# Side-chain preferences of a minibinder against a Priestia AsnC family regulator

A surface that mixes leucine-rich helices with charged side chains and loops poses a chemical problem: a binder must cover nonpolar groups without stranding polar ones away from water or a partner. Such a site, on an AsnC family transcriptional regulator from Priestia, was the target of a 66-residue minibinder.

Target sequence: MDLIDCSLLQFIQEDSRITVNELSKRLLLSQLSIRKRLQRLEENDVIQGFTVIISPDAIGKSVKAIIQIANLKIKTQQFEEIIKGEKDILECHRITGINSYFMKTAVSSIKQLEDFSNRLTHYGKVNTSLIITSPVSHRILLPKTEYLQPIKNE

Starting binder sequence: MPPRVVVFRVKHDDELYLFVARLEDDGVWDYAAYRNGSEEPVEVSPSLRARFLALWRENGNPPLTR

Here is the predicted structure of the unmutated complex.
């Protein structure tokens, strides 16, 4: 991992529709060199995928919440299979501490959220928190300094 | 919010160089230079460094710490 890779990661995260031709111009490298670097970053799972970010409000899913569950009454694998079937769950993470799972959801109404939360109470102790605002919801990530090749200034 | 990586094209002695400068997590800056078309960093001469620093300052970037 070098500073060229770091630049590629930044440019793609800023606009994933950026072309190889534009990257070639910015970095003074052939399109072949750019494609080889991007392929390596994907093969090594540094780039794990490409997607789009949409507004839940714009598609009628303006009720966003965090749901945590503790004291699970079923096996974790069974719970995870249930959650995989819940289409309104955006994220589900197994966490440490008092709660076993942290989930993020976006739904169309408070009633829909309450109905979903109540179904989960069959599996454990549920805590539901409405998301009021999200001042940071998506942020660019770059490699740590120790992942880069250092050079001396002269 | 300033970008964490800044890329500069620098002309010096009839050669074109790419400078890549990075803000580190603790605010310390680091950079590398490459000849046009090269993926191997080059050692930066004092005159090349001076040219880069002039462009760096003109672009409104914070002072380098390394």

All structures and effects on binding were computed rather than measured, and reflect how a structure prediction model judged each interface. A script made each candidate by substituting residues in the baseline, the best binder so far. The starting binder faced the target with three strands and an adjoining loop.

## The strand face

Candidate 1 changed arginine 22 to tyrosine in the second strand and ranked better than the start. Arginine had lain against target Leu3 and Leu148 and hydrogen-bonded to the backbone of target Pro143. Tyrosine preserved these interactions and also reached target Cys6, suggesting that a ring tipped with a hydroxyl suited this largely nonpolar pocket. Elsewhere, binder Met1 met target Arg139, and binder Glu43 left target Glu154. Tyr22 entered the baseline.

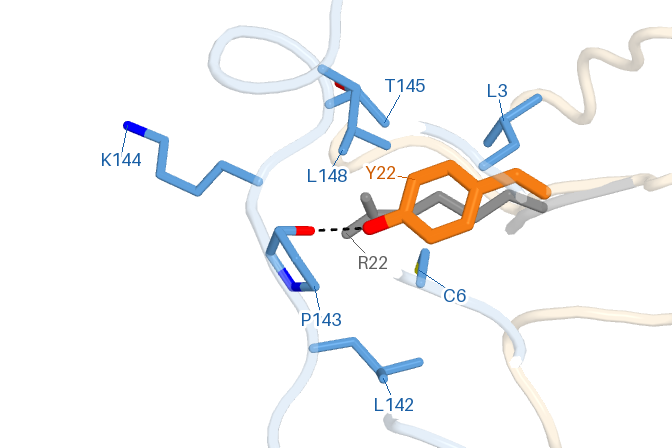
Arginine 22 (gray) to tyrosine (orange), with target residues in blue, including Leu3, Cys6, Pro143 and Leu148. Dashes in these pictures mark polar contacts in a single prediction; only those that persist from model to model count as bonds in the text.

Candidate 2 combined valine 20 to isoleucine, alanine 32 to valine, serine 38 to valine and valine 42 to histidine, and scored level with the baseline. On the strands, Ile20 added target Ile4 to its Leu3 contact, and Val32 settled against target Leu3 and Ile151. The loop substitutions added nothing. Binder Val5 lost packing against target Cys6 and Gln10, so gains and losses may have cancelled. The baseline stayed unchanged.

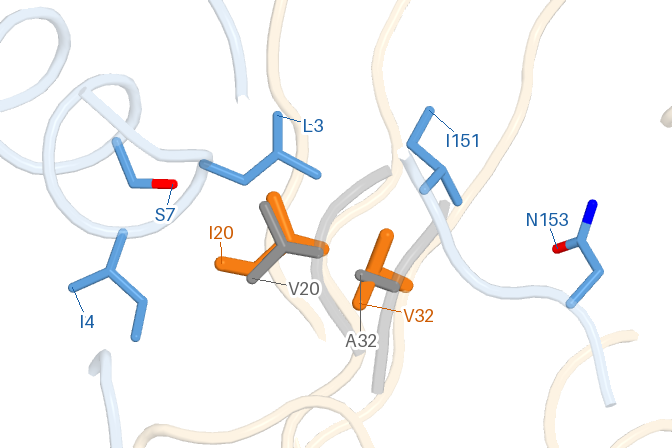
Valine 20 to isoleucine and alanine 32 to valine, near target Leu3, Ile4 and Ile151.

Candidate 3, valine 7 to proline in the first strand, ranked worse and was dropped. Proline kept valine's contact with target Phe11 and added Leu27, while binder Arg9 shifted its hydrogen bond from the backbone of target Arg26 to that of Lys25. Proline lacks an amide hydrogen and restricts the backbone, which may have cost more than the extra contact returned.

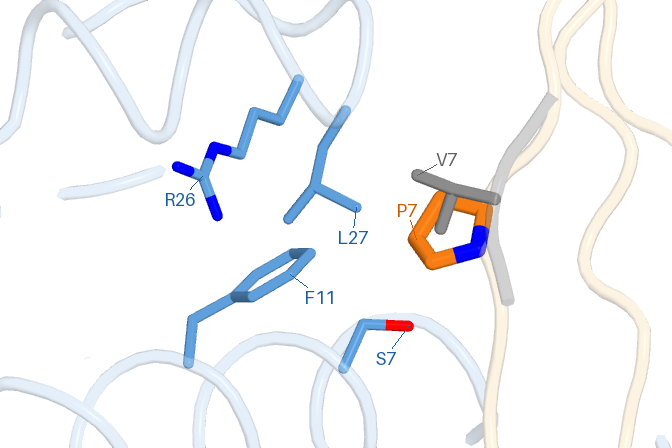
Valine 7 to proline, beside target Phe11, Arg26 and Leu27.

With arginine 4 to alanine and glutamate 43 to aspartate, candidate 4 scored far below the baseline. Arg4, in the first strand, had rested on target Leu142 and bonded through its backbone to target Gln10, whereas loop residue Glu43 had no lasting partner. The variant could not be placed reliably on the target, leaving the cause unresolved.

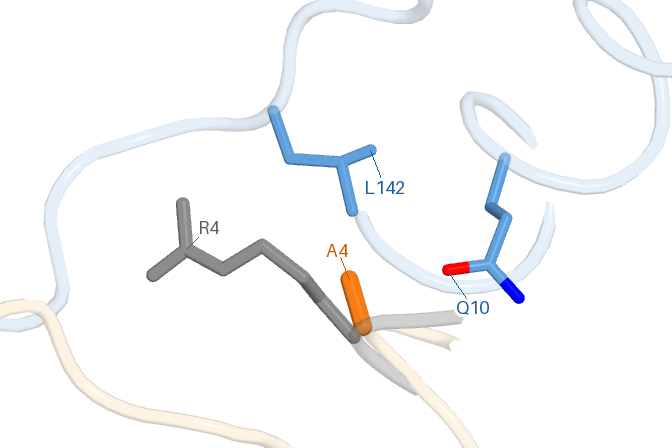
Arginine 4 to alanine, overlaid on the earlier design's pose beside target Gln10 and Leu142.

Candidate 5 carried arginine 9 to serine, leucine 23 to valine, alanine 33 to leucine and tyrosine 34 to arginine. Predicted affinity fell sharply. Arg9 had bonded to the backbone of target Arg26 and covered Leu28, but the short serine only grazed Leu28. Arg34 retained tyrosine's contact with target Ile4, and binder positions 23 and 33 lay clear of the target. Shortening residue 9 was a plausible contributor, though it was not tested alone.

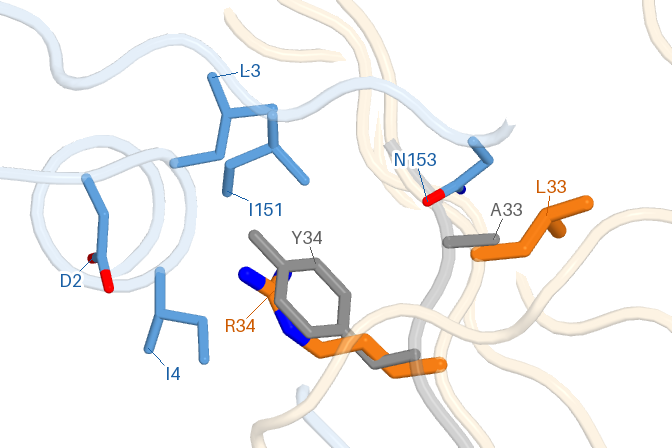
Tyrosine 34 to arginine and alanine 33 to leucine, near target Leu3, Ile4 and Asn153.

## The binder's amino terminus and neighbouring strands

Candidate 6 changed methionine 1 to arginine, proline 2 to arginine, tyrosine 22 to arginine and leucine 55 to valine, giving a poorer predicted binder. Arg1 lost methionine's contacts with target Arg139 and Ile140, perhaps through charge repulsion. Arg22 kept the bond to target Pro143 and touched Thr145 but gave up Cys6, consistent with the earlier preference for tyrosine. Binder positions 2 and 55 remained outside the interface.

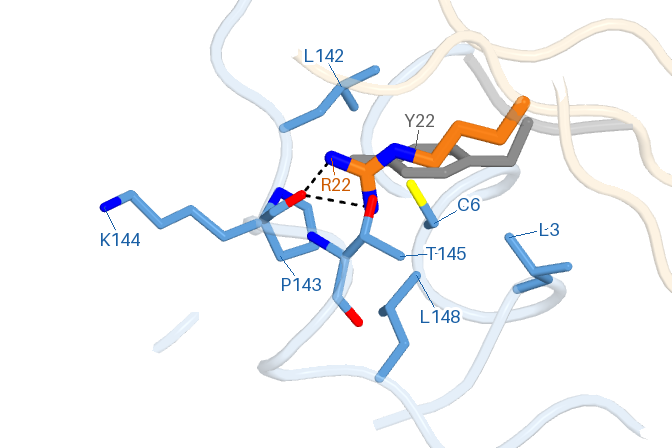
Tyrosine 22 to arginine, among target Leu3, Cys6, Pro143, Thr145 and Leu148.

Candidate 7 paired valine 7 to proline with tryptophan 29 to arginine, and predicted affinity rose. Pro7 again spanned target Phe11 and Leu27. In the third strand, Arg29 reached target Thr145, where tryptophan had made no stable contact, while binder Arg4 loosened from target Gln10 and Leu142. Because proline alone had ranked worse, the gain pointed to Arg29, at least alongside Pro7; a flexible polar side chain may have suited this edge better than a bulky ring. Both substitutions were carried forward.

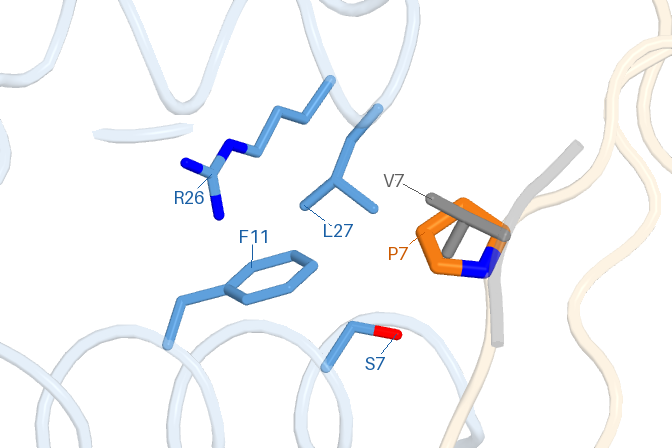
Valine 7 to proline, with target Ser7, Phe11, Arg26 and Leu27.

Candidate 8 brought proline 2 to leucine, aspartate 30 to alanine, asparagine 36 to alanine and glutamate 43 to proline. It scored above the baseline and replaced it. In the loops, Leu2 gained contact with target Arg139, and Ala36 sat against target Leu28, which asparagine had only brushed. Ala30 remained peripheral, Pro43 had no partner, and binder Tyr22 gained packing against target Leu148. Better nonpolar coverage was a reasonable explanation, but no single substitution could be credited.

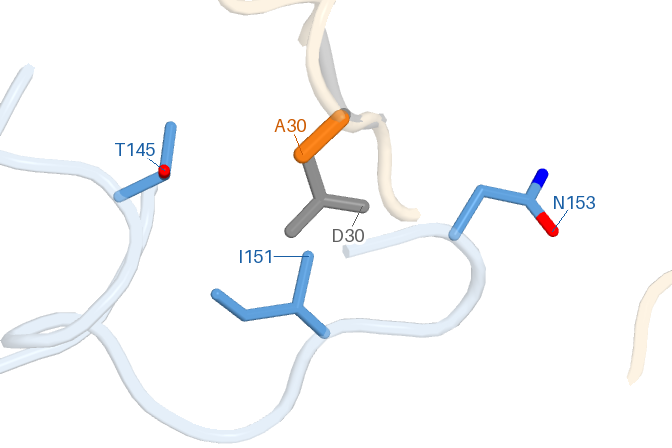
Aspartate 30 to alanine, near target Thr145, Ile151 and Asn153.

## The end of the first strand and the loop after the third

Candidate 9, histidine 12 to phenylalanine, left predicted affinity essentially unchanged and was not retained. Neither side chain engaged the target from this first-strand position, so the more hydrophobic ring apparently had nothing to cover.

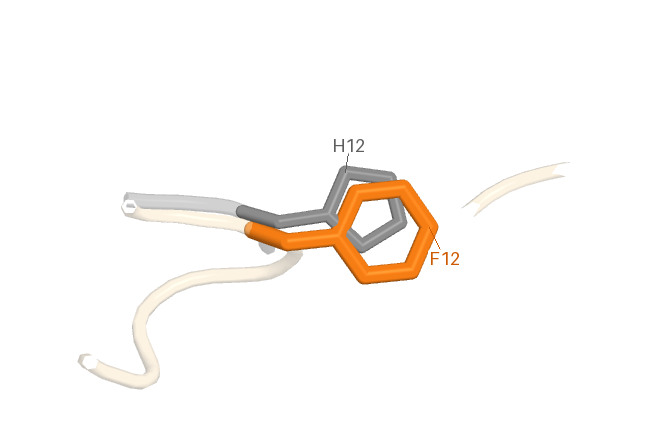
Histidine 12 to phenylalanine, with no target residue near enough to draw.

Candidate 10, glutamate 39 to tyrosine, produced a large predicted loss. This loop glutamate had touched target Leu29, hydrogen-bonded to target Ser33 and formed a salt bridge with target Arg37. Tyrosine leaned on Ser33 and made a backbone hydrogen bond to Arg37, but could not pair with its charge. As the only substitution, it suggested that this polar patch favored a carboxylate.

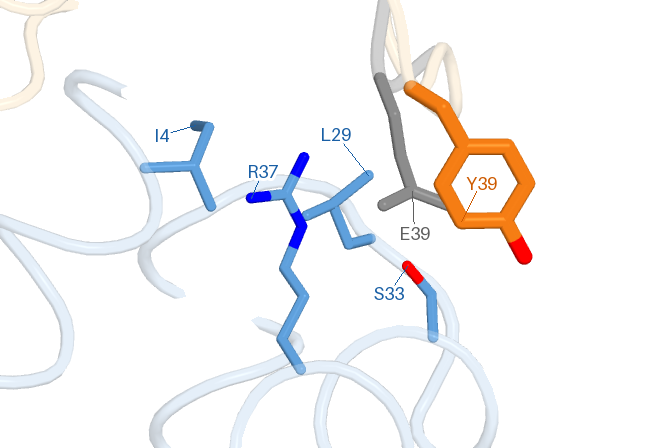
Glutamate 39 to tyrosine, beside target Leu29, Ser33 and Arg37.

## The pocket at target Pro143 and its surroundings

Candidate 11 combined leucine 2 to proline, tyrosine 22 to phenylalanine, arginine 29 to valine and tryptophan 56 to methionine, and ranked far worse. Phe22 still filled the pocket but, lacking a hydroxyl, lost the bond to target Pro143. Pro2 released target Arg139, while Val29 still touched target Thr145. Helix residue 56 had no target partner, although replacing it might have affected the fold. The missing hydrogen bond was thus one of several possible causes.

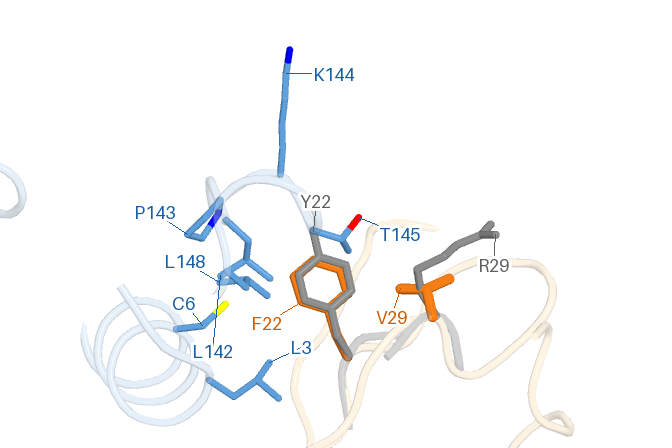
Tyrosine 22 to phenylalanine and arginine 29 to valine, near target Leu3, Cys6, Pro143 and Thr145.

Methionine 1 to glycine and arginine 4 to lysine, in candidate 12, made no appreciable difference to the ranking and were not adopted. Position 1 was off the target before and after, and lysine skimmed target Gln10 and Leu142 as lightly as arginine did in this baseline.

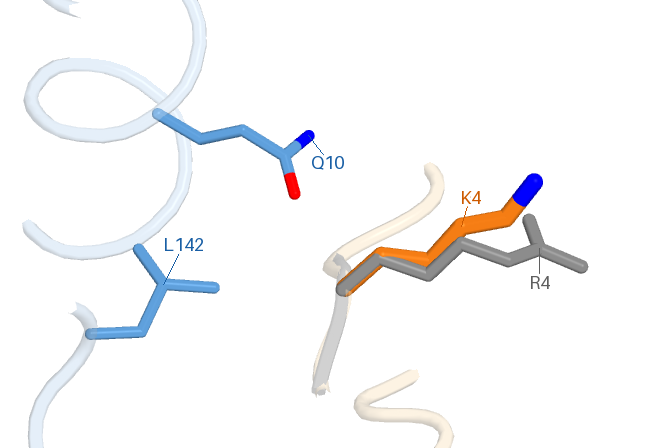
Arginine 4 to lysine, beside target Gln10 and Leu142.

Candidate 13 changed leucine 2 to serine and tyrosine 22 to leucine, and predicted affinity fell. Ser2 made only glancing contact with target Arg139. Leu22 kept target Thr145 but lost Leu3, Cys6, Leu148 and the Pro143 hydrogen bond. Hydrophobicity without tyrosine's reach and hydroxyl seemed insufficient, though the two substitutions were not separated.

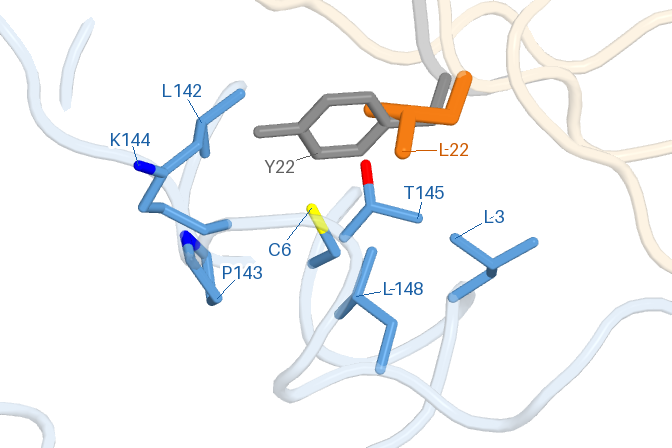
Tyrosine 22 to leucine, among target Leu3, Cys6, Pro143, Thr145 and Leu148.

Candidate 14 introduced leucine 2 to tryptophan, arginine 4 to threonine, proline 7 to tyrosine and alanine 30 to phenylalanine. It was a much poorer predicted binder. Trp2 stayed on target Arg139, Thr4 hydrogen-bonded to target Gln10, and Phe30 spread across target Leu3, Thr145, Leu148 and Ile151. However, Tyr7 exchanged target Leu27 for Arg26, and binder Leu18 lost target Leu28. The added bulk may have disturbed the fit over these target leucines despite the new contacts.

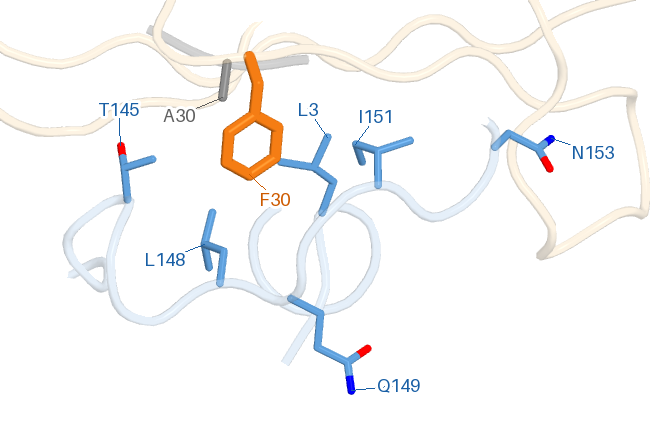
Alanine 30 to phenylalanine, near target Leu3, Thr145, Leu148 and Ile151.

Candidate 15, arginine 4 to lysine alone, scored on a par with the baseline, which was kept. Both cationic side chains only grazed target Gln10 and Leu142, in agreement with candidate 12.

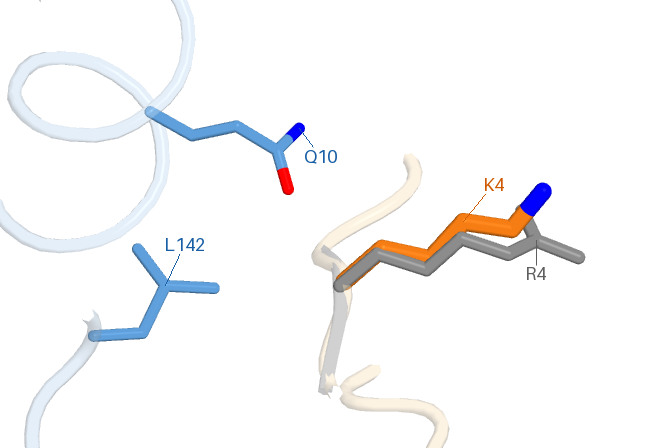
Arginine 4 to lysine, with target Gln10 and Leu142.

## The margins of the sheet

Candidate 16 paired lysine 11 to aspartate with phenylalanine 19 to leucine and registered a predicted loss. Neither strand position contacted the target before or after, so the contacts did not explain the result. An effect on the binder's own fold was possible.

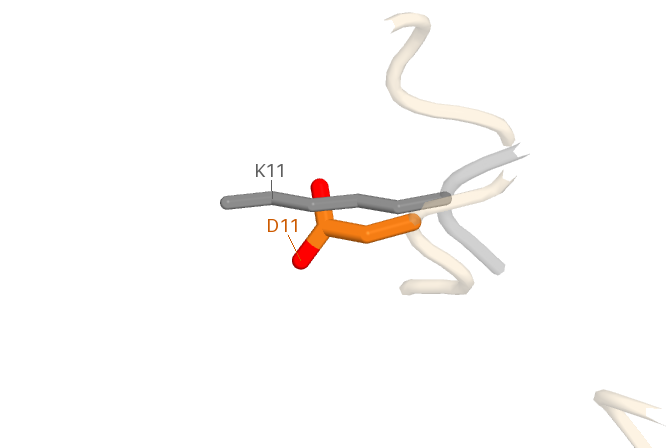
Lysine 11 to aspartate, with no target residue within drawing range.

Candidate 17 carried leucine 2 to tyrosine, arginine 9 to glycine, arginine 29 to glutamate and alanine 30 to tyrosine, and scored below the baseline. Glu29 hydrogen-bonded to target Thr145, while Tyr30 met target Leu3, Leu148 and Ile151 and bonded to the Gln149 backbone. Against this, Tyr2 drew back from target Arg139, and Gly9 lost both target Leu28 and the bond to the Lys25 backbone. These losses, or glycine's flexibility within a strand, may have outweighed the additions.

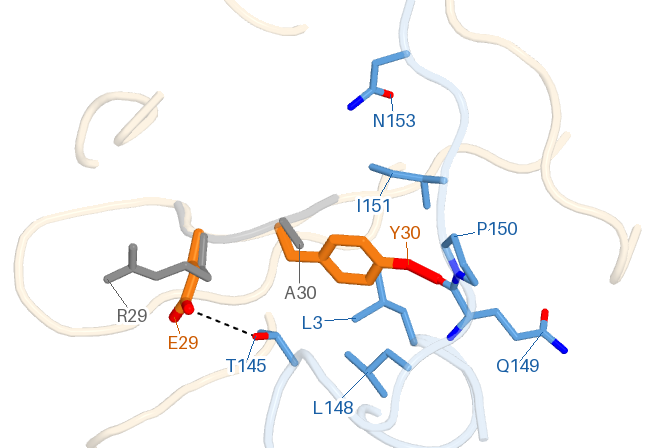
Alanine 30 to tyrosine and arginine 29 to glutamate, near target Thr145, Leu148, Gln149 and Ile151.

Candidate 18, aspartate 13 to glutamate with aspartate 14 to glycine, ranked about the same and was not kept. Both loop positions stayed away from the target, consistent with their tolerance of these changes.

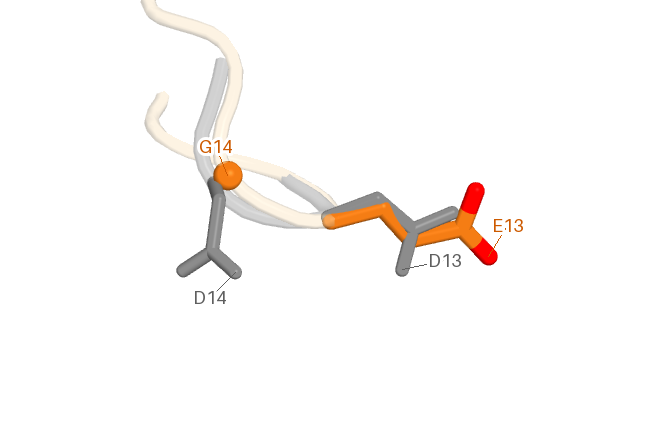
Aspartate 13 to glutamate and aspartate 14 to glycine, with no target residue close enough to show.

## The interface as a whole

Candidate 8 was the best design overall and ranked far better than the start, with a confidently predicted interface. It differed from the start by Leu2, Pro7, Tyr22, Arg29, Ala30, Ala36 and Pro43.

Final binder sequence: MLPRVVPFRVKHDDELYLFVAYLEDDGVRAYAAYRAGSEEPVPVSPSLRARFLALWRENGNPPLTR

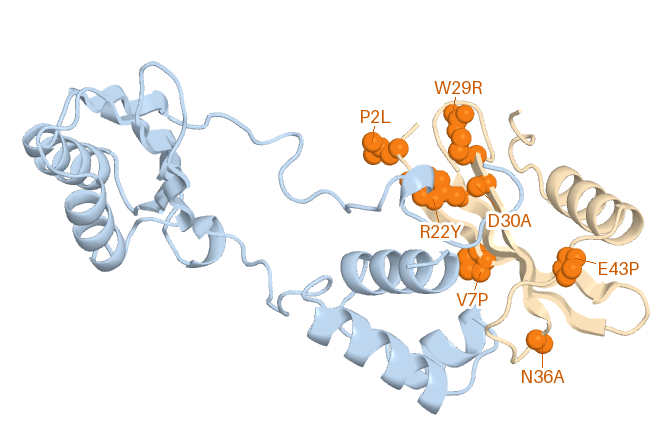
The final complex, with the target pale blue, the binder pale orange and side chains that differ from the start as orange spheres.

The predictions favored a compact nonpolar face with precisely placed polar groups. Binder Val5, Val20 and Tyr34 covered the target's first helix, while Pro7, Leu16, Leu18 and Ala36 covered the patch formed by target Phe11, Leu27 and Leu28. The clearest preferences were for tyrosine at binder position 22, combining ring packing with a bond to target Pro143; glutamate at 39, opposite target Ser33 and Arg37; and, alongside Pro7, arginine over tryptophan at 29. Combined substitutions gave weaker support to a long hydrogen-bond donor at position 9 and leucine at position 2.

The predictions disfavored trading the Glu39 carboxylate for an aromatic ring and introducing Pro7 alone. They also disfavored combinations that shortened Arg9, replaced Tyr22 or put large rings at position 30, even when those designs made new contacts.